Minibinder variants against a YdeI/OmpD-associated family protein

The target was a YdeI/OmpD-associated family protein from Eubacteriales, possibly a single domain of it.

Target sequence: MYDLEDDGLPLGLTMQLAQDEDAMRYFATLPKSEQEHLIEYIKSSKTGDEAKRRIDEVIELCQRGEKFY

The site was mostly helical, with loops at its edges, and the binder was a helical miniprotein of 93 residues.

Starting binder: SELVKEIRNIIKEVEKKPLSKLELMIKWLEIYKKMSPKDKKIVKKKGDELASSLDSKKALEKIIKELKESGASPAVILLLELALKNYLAKAKQ

Computed backbone of the complex, before any changes:
């Protein structure tokens, strides 16, 4: 059985979460399917600028604890 | 300092067995919370730079070099080296 903690997290996202306890707590509460969706959203980026914008969006969602679905 | 010693010990453990992403985040946060406000600002700014890179390994290597050249505190340099060493140790597995 694979652990819930996989190595798919983008390092940029990992480091931003590691510096924001509230955002990290919220992200950890998300269902795995939602975590994977957000990770894939970031990983689909074609440029570094796009990746940063997407990471910032995810961090803001986690900071607010809001659901936009 | 006490924080520098703590980070060095974690690096030694990572060289034996890499941390999971969650374990790294937890250790990073624990260290980050103990840093001075000045060092926290530097670490946060470098995290932003990592977020804008598609090649995290190369960006991390560049940032560490820049921090050493600018004379950043040992705690900042070692925290970023912890992330690089963990990344490299996991890639080897």
């Amino acid at each position: 059985m694979y652990d819930l903690e996989d190595d798919g997290l983008p390092l940029g996202l990992t480091m931003q979460l590691a510096q924001d306890e509230d955002a990290m707590r919220y992200f950890a509460t998300l269902p795995k399917s939602e975590q994977e969706h957000l990770i894939e959203y970031i990983k689909s980026s074609k440029t570094g600028d796009e990746a940063k914008r997407r990471i910032d969006e995810v961090i803001e969602l986690c900071q607010r604890g809001e659901k936009f679905y | 300092s006490e924080l520098v010693k703590e980070i060095r010990n974690i690096i030694k453990e990572v060289e034996k067995k890499p941390l999971s992403k969650l374990e790294l985040m937890i250790k990073w946060l624990e260290i980050y919370k103990k840093m001075s406000p000045k060092d926290k600002k530097i670490v946060k700014k470098k995290g932003d730079e990592l977020a804008s890179s598609l090649d995290s390994k190369k960006a991390l290597e560049k940032i560490i070099k820049e921090l050493k050249e600018s004379g950043a505190s040992p705690a900042v340099i070692l925290l970023l080296e912890l992330a690089l060493k963990n990344y490299l140790a996991k890639a080897k597995q």

On the target, the site ran from the N-terminal loop through a helical stretch carrying L11, T14, M15, A18, Q19, E21 and M24, and took in a second patch around T47, G48 and K52. Each verdict on binding came from a calculation on a modelled interface; neither structures nor outcomes were measured. Every mutant was made from, and compared with, the best design so far, called the incumbent. Changes always refer to binder residues.

1. Y32N replaced a helix 2 tyrosine that lay against target Q19. The change was predicted to be severely damaging, and the starting design remained the incumbent. The mutant could not be placed reliably on the target, so there were no new contacts to read. Asparagine probably lacked the reach and broad face that the ring offered to the glutamine side chain.

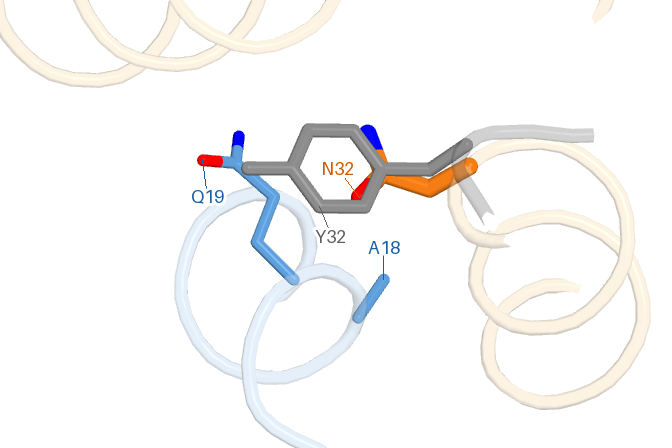
Y32N beside target A18 and Q19, with the old side chain in gray, the new one in orange and target residues in blue. Only one of the repeated predictions is pictured each time, with dashes for its possible hydrogen bonds; only those that persist from model to model count as bonds in the text.

2. L29M+S52E altered a helix 2 leucine touching target A18, E21 and M24, and a helix 3 serine touching target K52. Predicted binding was weaker, and the pair was dropped. No dependable pose emerged. Although methionine kept the hydrophobic character and glutamate could in principle have paired with the lysine, either longer side chain may have fitted poorly. Their effects could not be separated.

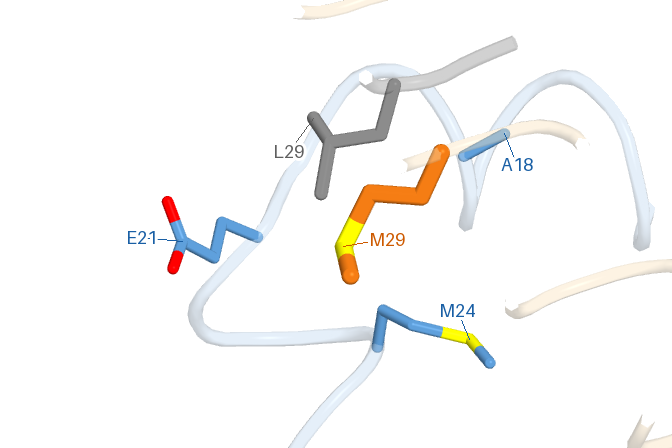
L29M with target A18, E21 and M24.

3. K21S shortened a helix 2 lysine that rested on target loop residues D7 and L9. Predicted binding was much stronger, and this mutant became the incumbent. The serine kept the contact with L9 and gave up D7. In helix 3, binder A51 now packed against target K52, while binder S52 no longer did. The lysine had formed no salt bridge with the nearby aspartate, so it may have crowded the loop with little electrostatic return.

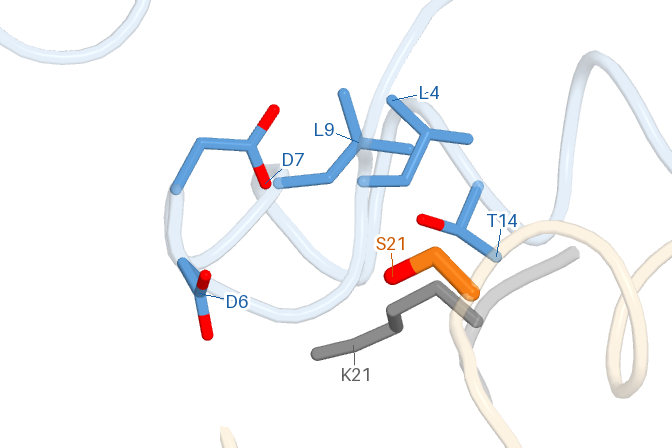
K21S with target L4, D6, D7, L9 and T14.

4. M25S+D48T changed a helix 2 methionine nestled among target T14, L17, A18 and M24, and a helix 3 aspartate that hydrogen-bonded to target Q16 and touched K52. Together they were predicted to be highly damaging and were not kept. S25 bonded to the T14 backbone and touched A18 but no longer reached L17 or M24. T48 stayed against K52 without the bond to Q16, and binder L50 lost target L11. Either the uncovered hydrophobic patch or the missing hydrogen bond could have been responsible.

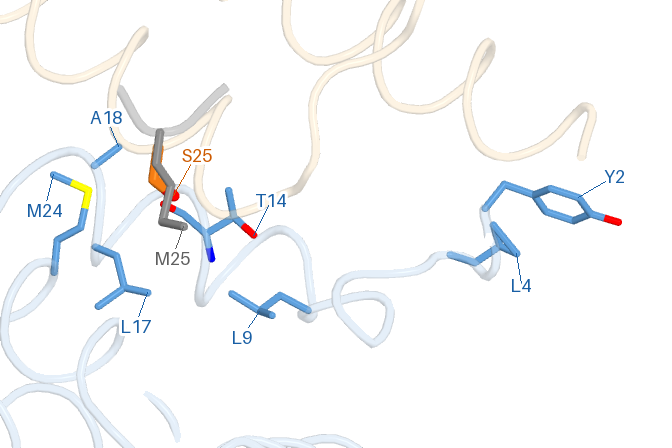
M25S with target residues including T14, L17, A18 and M24.

5. S56E put a glutamate in helix 4, where the serine had touched target L11. It was predicted to be tolerated, with no clear gain, and the incumbent stood. The glutamate still lay against L11 and added a hydrogen bond to its backbone, while the backbone of binder G47 lost its bond to target Q16. The gain and the loss may have roughly cancelled.

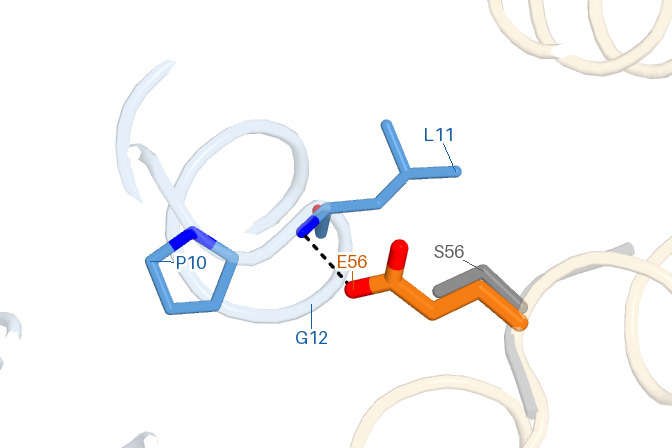
S56E with target P10, L11 and G12.

6. W28F+L80F introduced phenylalanines into helices 2 and 5. The tryptophan had covered target M15 and A18 and hydrogen-bonded to Q19, whereas the leucine only grazed M15. The combination was predicted to be advantageous, and both changes were carried forward. F28 met T14, M15 and A18 without the hydrogen bond, F80 settled against M15, and binder L54 picked up target K46. Methionine pairs well with aromatic rings, so better enclosure of M15 was a plausible reason, though neither change was tested alone.

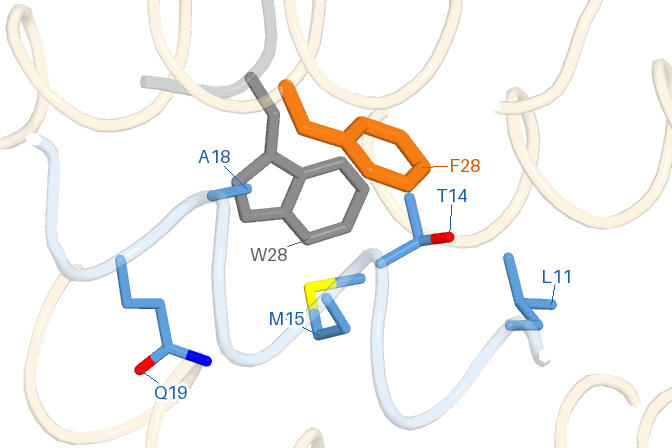
W28F with target L11, T14, M15, A18 and Q19.

7. L29K placed a positive charge where leucine touched target A18, E21 and M24. Predicted binding was essentially unchanged, so the leucine stayed. Lysine touched the same residues but formed no salt bridge with E21. Elsewhere, binder F28 lost target A18, binder L50 lost target M15, and the bond from binder G47 to target Q16 disappeared. The hydrocarbon stem of lysine apparently stood in adequately for leucine at this partly polar spot.

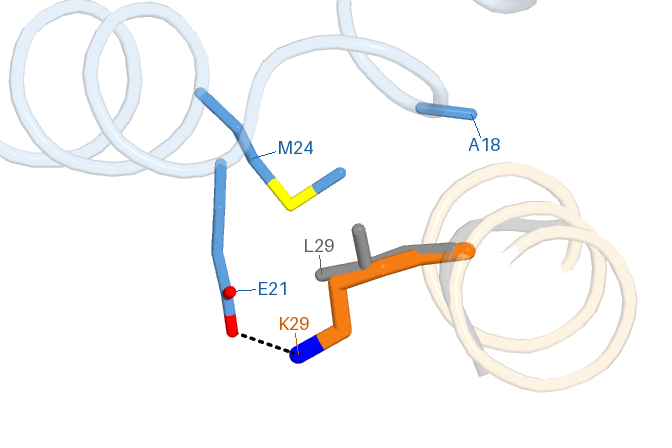
L29K with target A18, E21 and M24.

8. A51L enlarged a helix 3 alanine that sat against target K52. Predicted binding was far weaker, and the change was discarded. The model gave no trustworthy arrangement of the complex. A likely explanation was that helix 3 approached the target too closely here to accommodate a bulky, branched hydrophobic group.

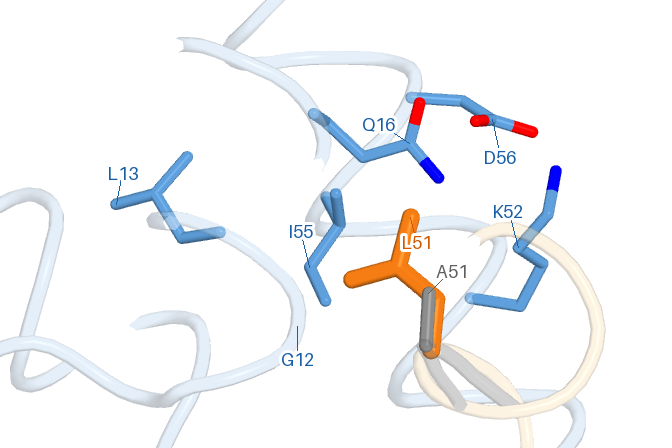
A51L laid onto the earlier design's pose, with target G12, L13, Q16, K52, I55 and D56.

9. L54V trimmed the leucine in the loop between binder helices 3 and 4, which contacted target Y2, K46, T47 and G48. Though chemically conservative, the change was predicted to be very damaging, and the incumbent was retained. Valine reached only T47. Being shorter and branched nearer the backbone, it probably could not span the gap between the target's N-terminal segment and the second patch.

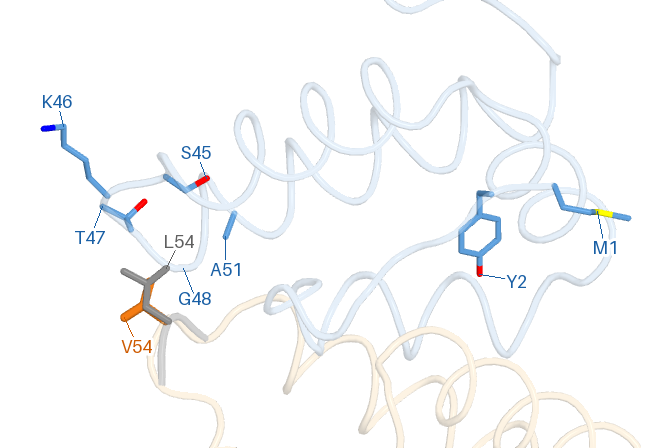
L54V with target residues including Y2, K46, T47 and G48.

10. L54S exchanged the same leucine, with its contacts to target Y2 and K46 through G48, for a small polar residue. Predicted binding was again much weaker, and leucine was kept. Serine made no persistent contact with the target. New packing of binder L24 on target T14 and binder S52 on target K52 did not compensate. Taken with the valine mutant, this suggested that the position needed a nonpolar side chain with enough reach.

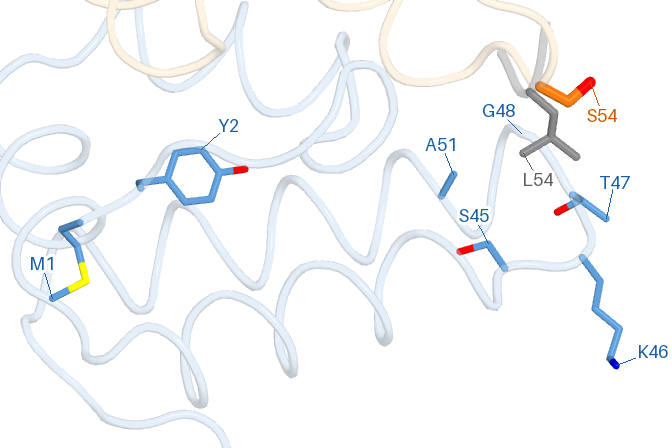
L54S with target residues including Y2, K46, T47 and G48.

11. A51P put proline into helix 3 in place of the alanine touching target K52. The prediction was for severe damage, and the mutant was set aside. Proline held no stable contact, and the binder shifted on the target. Binder S21 traded its packing on target L9 for a bond to the G8 backbone, and binder L22 met target K32 and Q35. Binder M25 and F28 lost target M24 and A18, respectively. Proline cannot donate a backbone hydrogen bond and may have distorted the helix enough to unseat the interface.

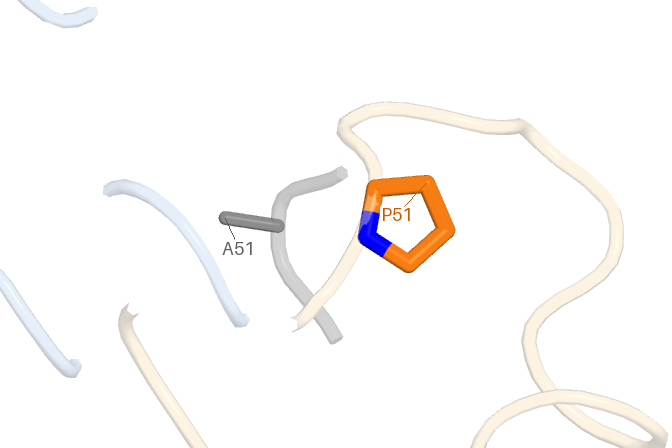
A51P, with the old binder laid onto the new pose and no target residue close enough to be drawn.

12. G47H added a side chain to a helix 3 glycine whose backbone hydrogen-bonded to target Q16. Predicted binding was far weaker, so the glycine remained. Histidine preserved that bond, lay against target M15 and Q19, and hydrogen-bonded to Q19 and the M15 backbone, while binder L54 lost target K46. These contacts did not explain so large a decline. Crowding or the cost of burying a polar ring were possibilities.

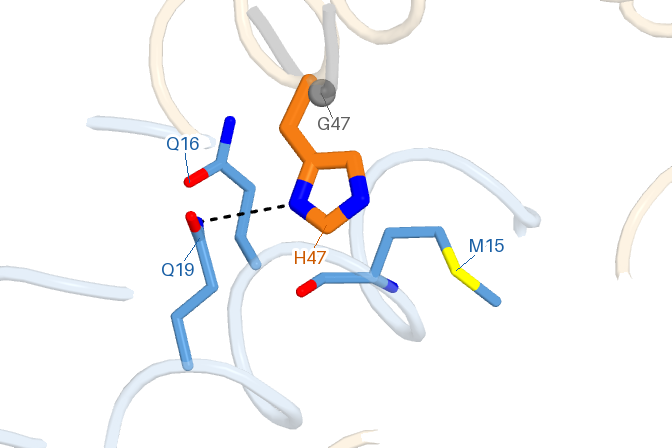
G47H with target M15, Q16 and Q19.

13. L29N+S56E changed the leucine on target A18, E21 and M24, and the serine that by now only brushed target D3 and L11. Predicted binding was stronger, making this mutant the incumbent. N29 hydrogen-bonded to the A18 backbone and still touched A18 and M24. E56 lay against target Y2 and L11 and bonded to the L11 backbone, despite the like charge of target D6 nearby. The contacts lost in mutant 7 were lost here too. The new backbone bonds plausibly accounted for the gain. S56E alone had been neutral, but on an earlier incumbent, so the credit could not be assigned to L29N.

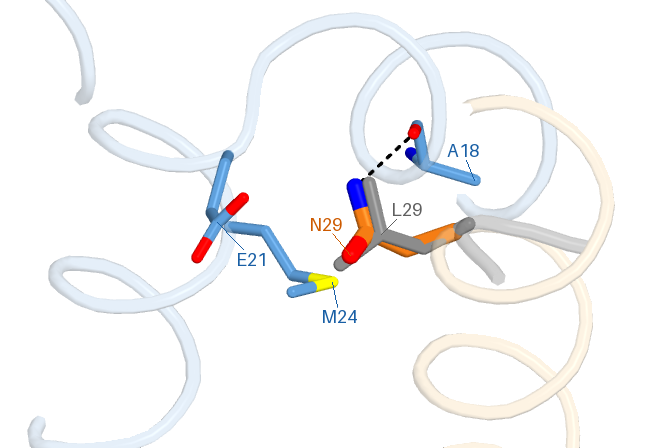
L29N with target A18, E21 and M24.

14. K33R+E56V replaced a helix 2 lysine salt-bridged to target E21, and the glutamate that touched target Y2 and bonded to the L11 backbone. The pair was predicted to be damaging and was not adopted. Arginine maintained the salt bridge, whereas valine retained only the packing on L11. Binder M25 gained target A18, and binder A51 lost target G12. Loss of the glutamate's reach and hydrogen bond was the more visible explanation, but a cost from arginine could not be excluded.

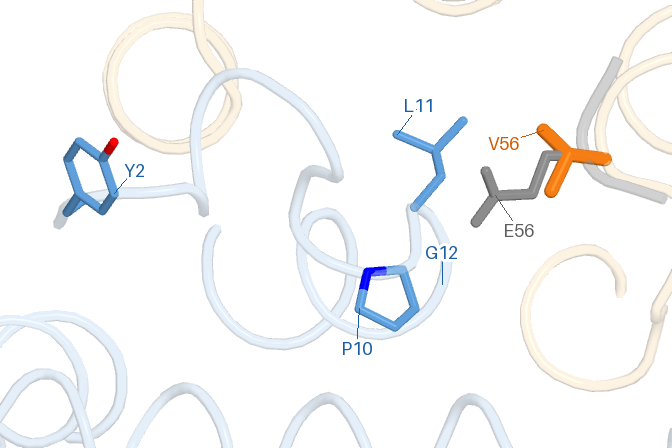
E56V with target Y2, P10, L11 and G12.

15. Y32N+A51N substituted asparagine for both the tyrosine on target Q19 and the alanine on target G12 and K52. The incumbent held, as predicted binding was weaker. N32 made only glancing contact with target A18 and Q19. N51 fitted against G12, K52 and I55, with a hydrogen bond between its backbone and that of K52. Binder M25 gained target A18 and binder A83 gained target L11, while binder D48 lost its packing on K52. Given mutant 1, the missing ring was the likelier cause, and the effect of A51N itself remained unresolved.

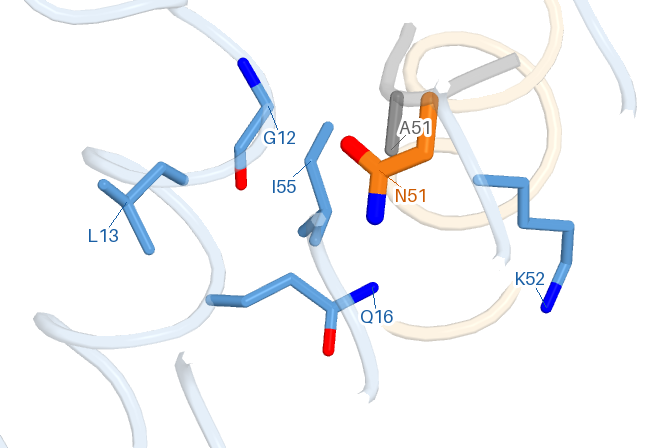
A51N with target G12, L13, Q16, K52 and I55.

16. M25I+N29R altered the methionine on target T14, L17 and M24, and the asparagine that bonded to the target A18 backbone and touched M24. This mutant was predicted to bind more weakly and was not kept. Isoleucine retained the methionine's partners and added target L9, and binder L24 gained target T14. R29 preserved the bond to A18 but left M24 and formed a salt bridge with target E21, which binder K33 lost. Arginine may simply have displaced an existing partner, or the branched isoleucine may have suited the helix less well; the contacts did not settle it.

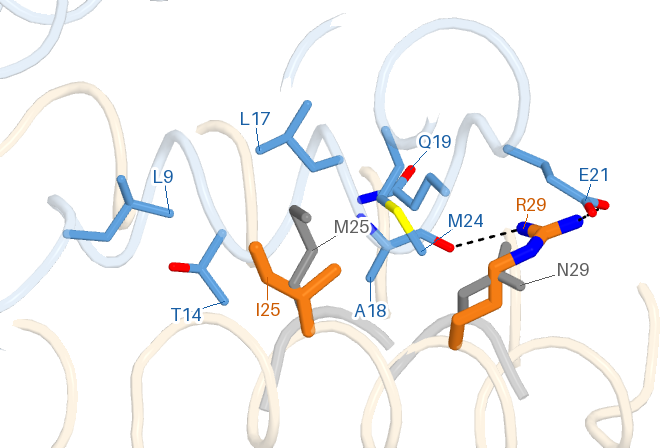
M25I+N29R with target L9, T14, L17, A18, Q19, E21 and M24.

The best design overall was mutant 13, which carried K21S+W28F+L29N+S56E+L80F relative to the start. Its predicted binding was much stronger than that of the starting design, and its interface was modelled with confidence.

Final binder: SELVKEIRNIIKEVEKKPLSSLELMIKFNEIYKKMSPKDKKIVKKKGDELASSLDEKKALEKIIKELKESGASPAVILLFELALKNYLAKAKQ

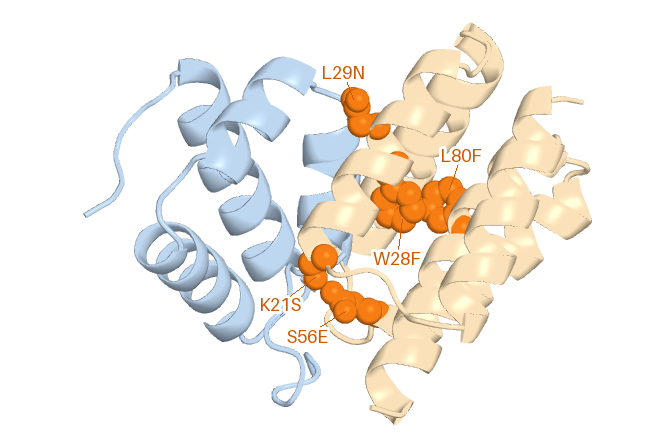
The whole final complex, with the target in pale blue, the binder in pale orange and side chains that differ from the start as orange spheres.

Overall, the predictions favored a hydrophobic center with polar contacts around it. Binder M25 covered target T14, L17 and M24, the jointly introduced F28 and F80 lay against target M15, and binder L50 and L60, neither of them varied, met target L11. Single changes gave the clearest preferences: a small serine at binder position 21 beside the target's N-terminal loop, tyrosine at 32 against target Q19, glycine at 47, alanine at 51, and leucine at 54 reaching from target Y2 to T47 and G48. Among the polar contacts, binder N29 and E56 were favored as a pair, each bonding to the target backbone, although position 29 also tolerated lysine. Binder K33, D48 and K90 engaged target E21, Q16 and D6, respectively, but were never varied on their own.

The predictions argued against shortening binder Y32 or L54, putting histidine at 47, or placing leucine or proline at 51. Replacements of M25 also fared poorly, though only in combination with other changes. Extra contacts alone did not ensure stronger predicted binding; the target appeared to prefer small side chains where the binder approached closely and longer ones where there was a gap to span.